Designing a minibinder against Caulobacter CheW

The starting design, a 93-residue minibinder, rests two helices on the chemotaxis protein CheW.

Target: MSARDYVTLRVGGHLFGLDALVVHDVFYPRNITPVPLAPPEIIGVLNLRGRIVTAVCARARLAMKPRDPAARPAKAVGLELGGDHYGLVVDEVESVVKLDPVDLIPPPDNLPVRWAEIIPGVFRLPEGLLVVLDASKLITGGAGHYGAAA

Starting design: NFLNRQLRYLKRAIEKIFKKDNKAKDEVIELLKDFKDGMKKLFEKVGFSDKGRIFKEVFSELIDSVKNENSADDIIEKLEKYFKKIERRLYNQ

A model of the two together, with the target as the first chain:
């Protein structure tokens, strides 16, 4: 009923939002170790203050091309889902905005089809669309397009 | 949790092997051995060498137990049992 806080992120030039209640931390992911048999969107694991954190590539989950290796260092948004700790690796973490869920509208049909599975809706902002992500589906949902050869 | 994801990845890999050849147990054993070593190395690299040693110990018992199984379903059942044992040993609450 009341407004909610959203953490805003950049991935592939698009502006996304996550419910701030599920975001525990923002950090630079370092010293990532590959995970045996993991699908490609799982970059690996790292130790963050004594906890194993699983690094998940947002670009891969959203069917985007990999980051330019010369780009600014990626950031990660720390999440806890189902008792597990995740780091969602994004291009940038920008701000926190307060928005009313009643203003959430369906995603426009010009968004990629596979985004529809992980996007409950969007907000119209003066600066453009804020595309809301369902953290659970983004982290644990379907195969994305990674799984061809793997 | 982290171990449950590892179990899921391993189940999928085993099911793929048996879909190609339902008598490919030697390939599954090789996969399990490689997975064991990879997970031990992972724990070592993230600063949990004791957990890596424990994982290797219990997973070696699993590999020995699986040698007598021939179906994907039976192997997966053993995997689930041994992953619960690993969880207890690693997080000995």
């Amino acid at each position: 009923m009341s407004a909610r806080d959203y953490v805003t992120l950049r991935v592939g030039g698009h502006l996304f939002g996550l419910d701030a209640l599920v975001v525990h931390d923002v950090f630079y992911p370092r010293n990532i170790t590959p995970v045996p048999l993991a699908p490609p969107e799982i970059i690996g694991v790292l130790n963050l203050r004594g906890r194993i954190v699983t690094a998940v590539c947002a670009r891969a989950r959203l069917a985007m091309k990999p980051r330019d290796p010369a780009a600014r260092p990626a950031k990660a948004v720390g999440l806890e889902l189902g008792g597990d700790h995740y780091g969602l690796v994004v291009d940038e973490v920008e701000s926190v905005v307060k928005l009313d869920p009643v203003d959430l509208i369906p995603p426009p049909d010009n968004l990629p089809v596979r985004w529809a599975e992980i996007i409950p809706g969007v907000f119209r902002l003066p600066e453009g669309l804020l595309v809301v992500l369902d953290a659970s589906k983004l982290i644990t949902g379907g195969a994305g397009h990674y799984g061809a050869a793997a | 949790n982290f171990l449950n994801r590892q179990l899921r990845y391993l189940k999928r890999a085993i099911e793929k092997i048996f879909k190609k050849d339902n008598k490919a147990k030697d390939e599954v054993i090789e996969l399990l051995k490689d997975f064991k070593d990879g997970m031990k190395k992972l724990f070592e690299k993230v600063g949990f060498s004791d957990k890596g040693r424990i994982f290797k110990e219990v997973f070696s018992e699993l590999i020995d137990s699986v040698k007598n199984e021939n179906s994907a379903d039976d192997i997966i059942e053993k995997l689930e049992k041994y992953f619960k044992k690993i969880e207890r040993r690693l997080y000995n609450q």

Residues are the binder's unless marked as the target's. Tyr9, Leu10, Leu31 and Phe35 surround target Leu37 on a loop, while Phe2, Leu42 and Phe48 cover a strand surface around target Val45 and Ile52. Arg5 forms a salt bridge with target Asp84.

All structures and binding effects here are computed from a predicted interface, and none is measured. Each candidate modifies the incumbent, the best design so far.

1. Lys16 grazes target Ala150, and Leu31 packs against target Leu37. Do K16M and L31F disrupt association? Yes, predicted association weakens. Met16 makes no lasting contact and Phe31 still meets target Leu37, so the ring finds no new partner. The contacts leave the loss unexplained.

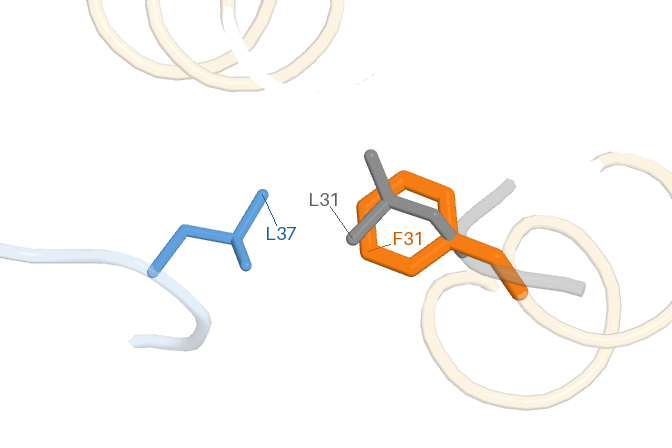
L31F beside target Leu37, with the old side chain gray, the new one orange and target residues blue. Here and below, any dashes link polar atoms that lie close in one sampled model; some don't hold up in repeat predictions, and the text doesn't count them.

2. Arg12 brushes target Tyr146, and Val46 makes a backbone hydrogen bond to target Asn47. Which way would you expect R12A and V46I to shift affinity? Upward; predicted affinity rises, and both substitutions are kept. Ala12 has no steady contact. Ile46 retains the bond and reaches target Val45 and Ile52, so its extra carbon plausibly improves hydrophobic packing, though Ala12 may contribute.

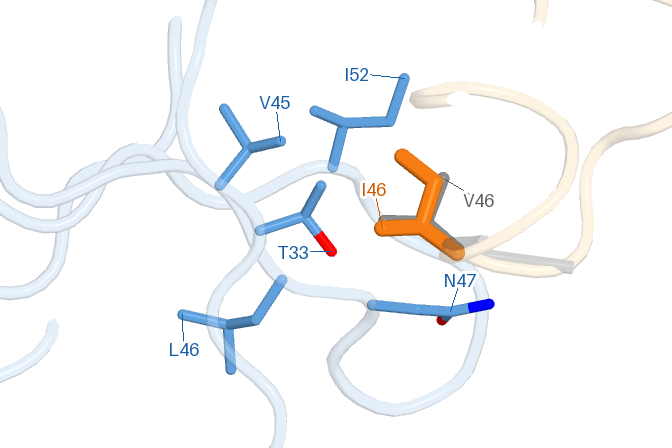
V46I with target Val45, Asn47 and Ile52.

3. Besides its salt bridge, Arg5 hydrogen-bonds to target Thr54 and Tyr86. Tyr9 lies along target Leu37, Ala38 and Pro39, and Ile46 covers target Val45 and Ile52. Where does binding move with R5M, Y9M and I46Q? Nowhere much in the prediction, so the incumbent stays. The pose shifts: Met5 meets target Pro39, Ile42 and Tyr146, and Met9 only skims the loop. Gln46 hydrogen-bonds to target Thr33 and nearby backbone, perhaps offsetting the lost contacts.

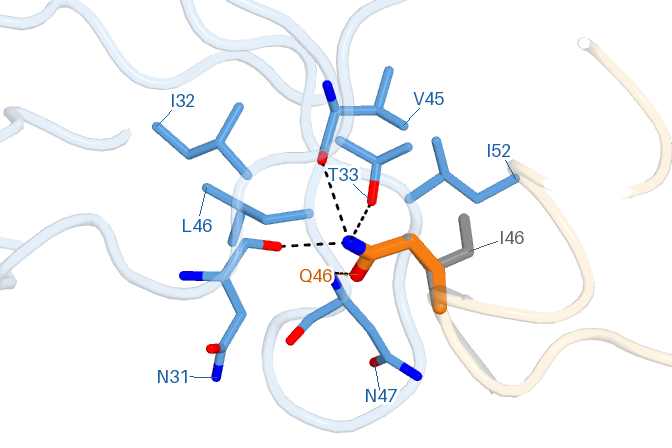
I46Q with target Asn31, Thr33, Val45 and Asn47.

4. Tyr9 lines the target loop, and Leu42 sits against target Thr33, Val35 and Val45. May I ask whether Y9F with L42Q is bad news? Yes, predicted binding falls sharply. Phe9 keeps its loop contacts and adds others, but Gln42 loses target Val35. A polar amide may suit this greasy patch poorly, though the missing tyrosine hydroxyl could also matter.

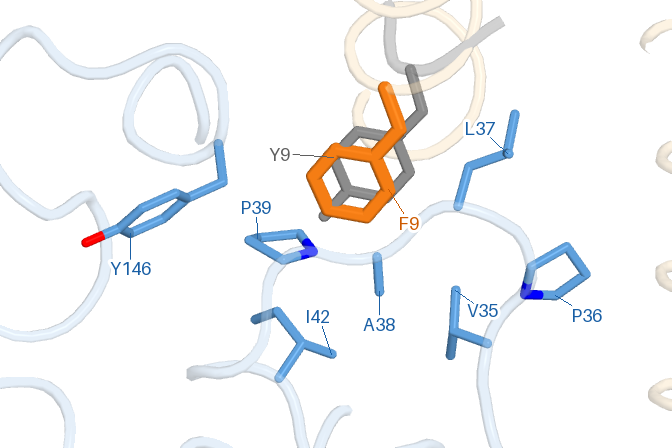
Y9F with target Val35, Leu37, Ala38 and Pro39.

5. Arg5 bonds to target Thr54, Asp84 and Tyr86, Arg8 has no steady partner, and Met39 rests on target Pro36. If the budget covers only improvements, does R5Q with R8L and M39L qualify? It doesn't; predicted binding drops steeply. The binder sits differently, with Gln5 on target Thr33, Leu8 still unengaged and Leu39 grazing target Ile52. No single substitution can be blamed for the move.

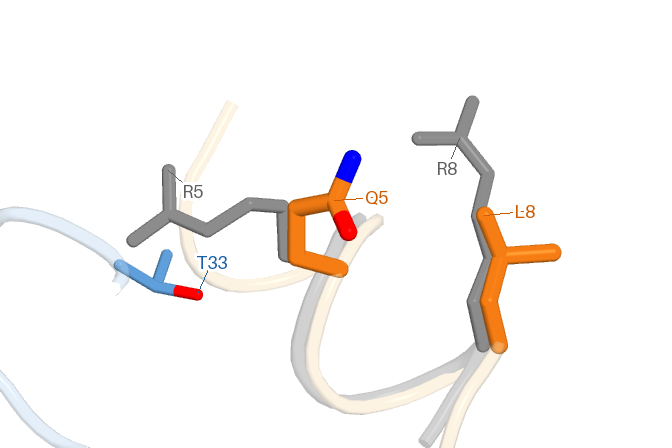
R5Q and R8L near target Thr33, with the two binders superimposed.

6. Arg5 pairs with target Asp84, and Leu31 touches target Leu37. Do R5Q and L31W disrupt association? Yes, predicted association is much weaker. Gln5 hydrogen-bonds to target Thr54 but cannot form the salt bridge, and Trp31 stays on target Leu37. Both candidates with a ring at 31 fare poorly, suggesting limited room there.

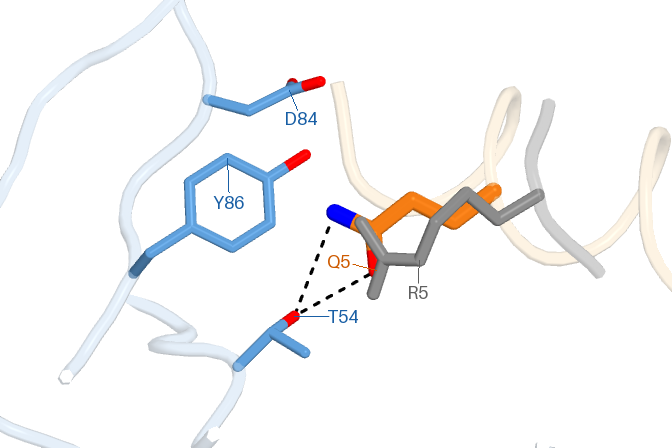
R5Q with target Thr54, Asp84 and Tyr86.

7. Tyr9 and Leu10 share target Leu37, while Lys45 leans on target Thr33. Which way should Y9L, L10M and K45Y shift affinity? Downward; predicted affinity drops greatly. Met10 and Tyr45 keep the same partners, while Leu9 trades target Ala38 for Tyr146. Leucine may cover the loop less well than a flat ring, but these modest changes hardly explain so large a loss.

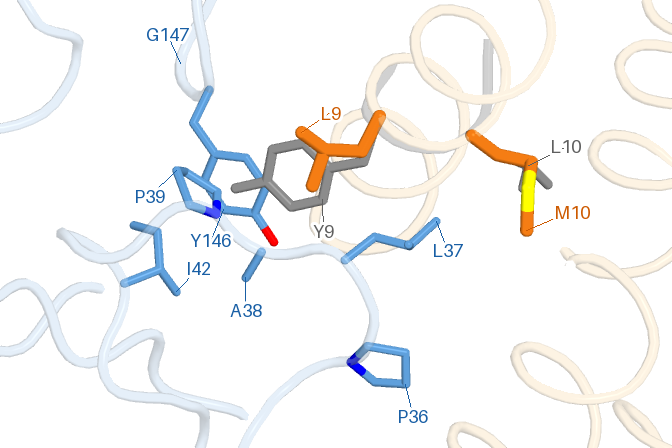
Y9L and L10M with target Leu37, Ala38, Pro39 and Tyr146.

8. Leu10 contacts target Leu37, and Met39 contacts target Pro36. Where does binding move with L10F and M39Y? Far downward in the prediction. The binder has no reliable placement, so no new contacts can be read. Two added rings may crowd the space that receives the loop.

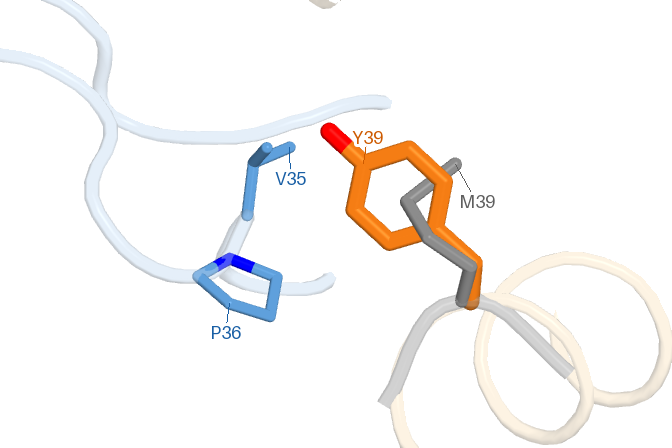
M39Y with target Val35 and Pro36.

9. Phe35 covers target Pro36 and Leu37, and Leu42 covers target Thr33, Val35 and Val45. Are F35E and L42P bad news? Yes, predicted binding is far poorer, and the binding position becomes uncertain. Glutamate puts charge against a nonpolar surface, and proline tends to break helices; either could be responsible.

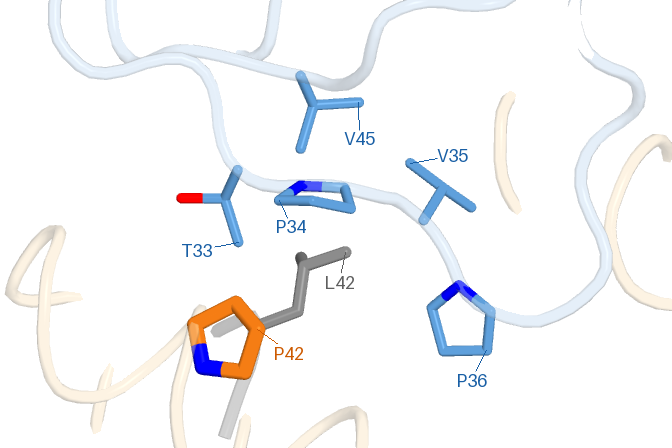
L42P with target Thr33, Val35 and Val45, the two binders superimposed.

10. Arg8 makes no lasting contact, and Ile46 packs against target Val45 and Ile52. Does R8L with I46M earn a place in the budget? It doesn't; predicted binding declines. Leu8 reaches target Tyr146, and Met46 adds target Leu46 to its partners. The extra contacts do not explain the decline, although flexible methionine may fit less snugly than isoleucine.

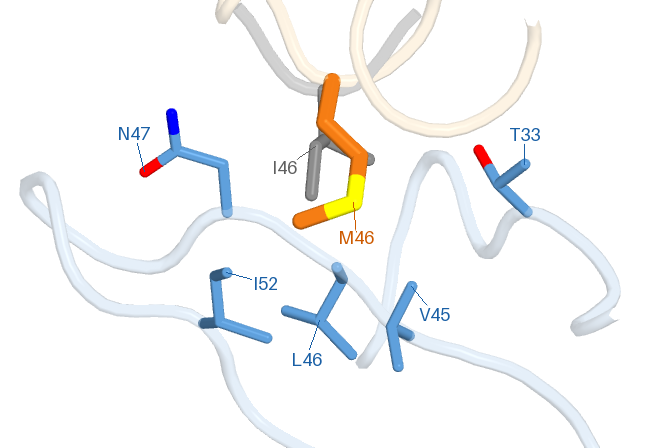
I46M with target Val45, Leu46 and Ile52.

11. Arg5 holds its salt bridge, Gln6 now hydrogen-bonds to the backbone of target Pro36, and Leu42 meets target Thr33, Val35 and Val45. Do R5Q, Q6M and L42M disrupt association? No, predicted association strengthens, and all three are kept. Gln5 only brushes target Thr54 and Tyr86. Met6 packs against target Val35, Met42 retains leucine's partners, and Phe43 reaches target Ile52. Better nonpolar packing may outweigh the lost polar bonds, so the salt bridge appears dispensable here.

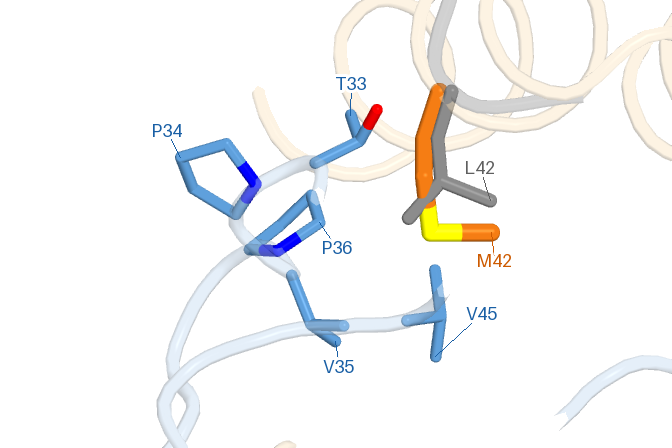
L42M with target Thr33, Val35 and Val45.

12. Phe35 spans target Pro36 and Leu37, and Lys45 touches target Thr33. Which way would you expect F35I and K45F to shift affinity? Downward; predicted affinity falls a long way. Phe45 keeps target Thr33, but Ile35 loses target Pro36, and Met6 and Tyr9 each shed a loop contact. Ring stacking against proline may matter, although the change at 45 could share the blame.

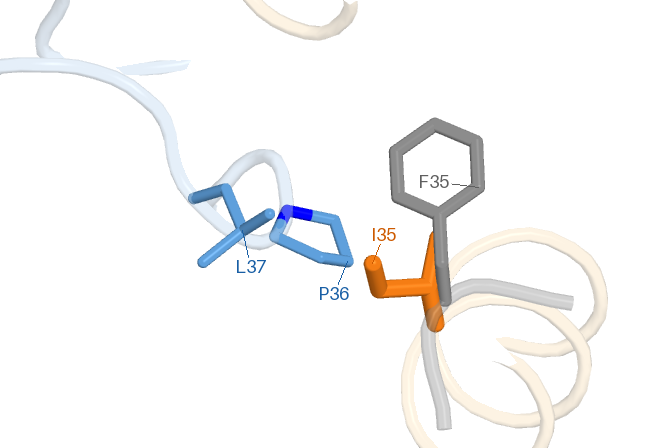
F35I with target Pro36 and Leu37.

13. Phe2 packs against target Val45 and bonds through its backbone to target Asp84, while Tyr9 lines the loop. Where does binding move with F2Y and Y9R? Downward in the prediction. Tyr2 gives up both contacts for target Val35. Arg9 keeps the loop contacts and hydrogen-bonds to the backbone of target Leu37. That bond may not repay adding polar groups to nonpolar surfaces.

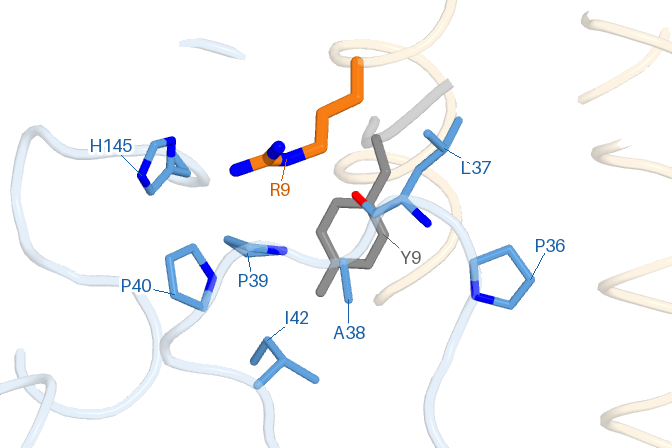
Y9R with target Leu37, Ala38 and Pro39.

14. Leu10 now only grazes target Leu37, and Met39 rests on target Pro36. Are L10A and M39S bad news? No, predicted binding improves, and both are kept. The new side chains make little contact, and Met6 leaves target Val35. However, Ala13 gains target Leu37, Tyr9 gains target Val35 and Gln5 packs against target Thr54. Smaller residues may let the helices settle closer, consistent with the losses that accompanied larger ones here.

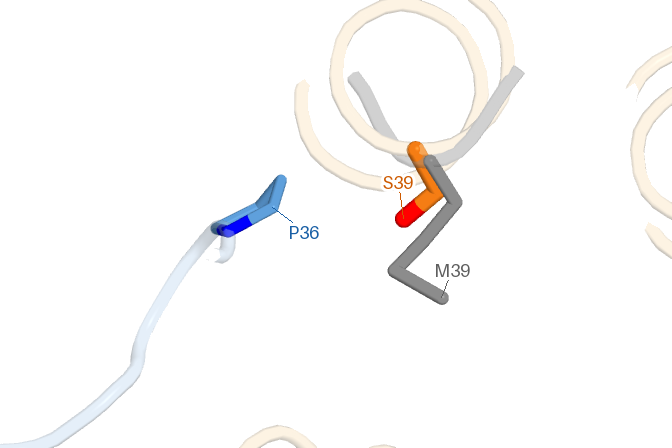
M39S beside target Pro36.

15. Tyr9 meets target Val35, Leu37, Ala38 and Pro39, and Phe48 meets target Asn47, Gly50 and Ile52. Does Y9F with F48W qualify for the budget? It doesn't; predicted binding goes down. Phe9 keeps every partner, but Trp48 retains only target Ile52, and Ile46 loses target Val45. The larger ring may fit poorly, though both candidates carrying Phe9 have lost ground.

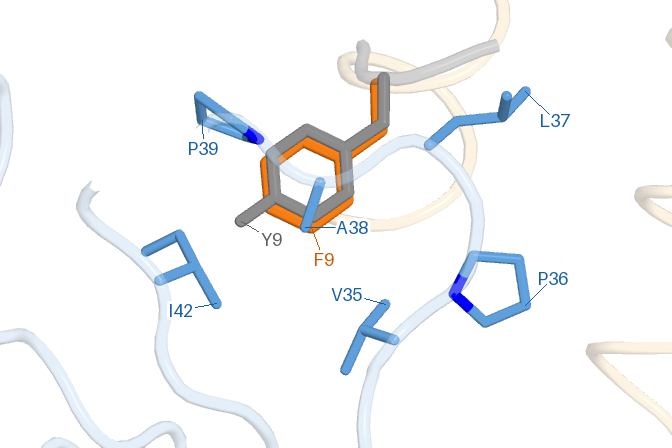
Y9F with target Val35, Leu37, Ala38 and Pro39.

16. Tyr9 covers the loop, Ala13 touches target Leu37, and Lys45 touches target Thr33. Do Y9D, A13M and K45Y disrupt association? Yes, predicted association weakens severely, leaving no dependable pose. Aspartate brings charge to a hydrophobic loop and methionine may crowd it, but their effects cannot be separated from that of Tyr45.

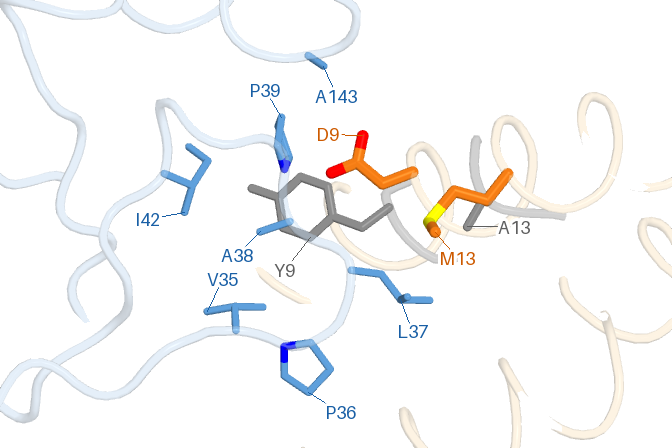
Y9D and A13M with target Leu37, Ala38 and Pro39, the two binders superimposed.

Candidate 14 is the best overall, carrying R5Q, Q6M, L10A, R12A, M39S, L42M and V46I. Its interface is confidently modelled, and its predicted binding is far better than the starting design's.

Final design: NFLNQMLRYAKAAIEKIFKKDNKAKDEVIELLKDFKDGSKKMFEKIGFSDKGRIFKEVFSELIDSVKNENSADDIIEKLEKYFKKIERRLYNQ

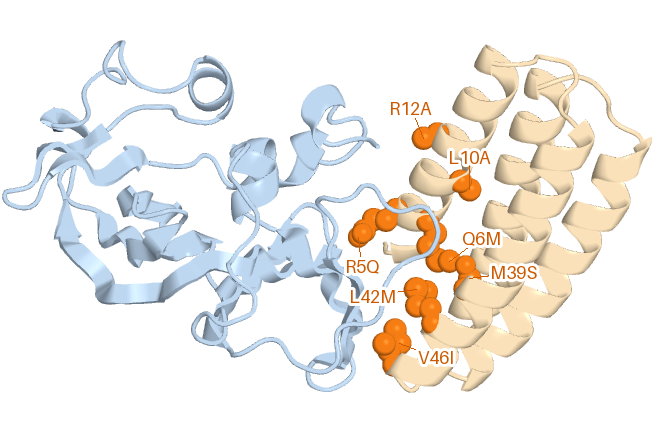
The final complex, with the target pale blue, the binder pale orange and the substituted side chains as orange spheres.

What does CheW want from a binder? The predictions favor mostly nonpolar coverage of two patches. On the target loop from Val35 to Pro39, they favor the rings of Tyr9 and Phe35, a moderate-sized Leu31, and small residues at 10, 13 and 39. Around target Val45 and Ile52, they favor hydrophobic Phe2, Met42, Phe43, Ile46 and Phe48. At the edges, neutral Gln5 can serve against target Thr54 and Tyr86, Lys45 lies on target Thr33, and the backbones of Asn1 and Ile46 bond to target Asp84 and Asn47.

The predictions disfavor charge at 9 or 35, glutamine or proline at 42, rings at 10, 31, 39 or 45, and tryptophan at 48. Because every candidate combines substitutions, each of these preferences remains an inference.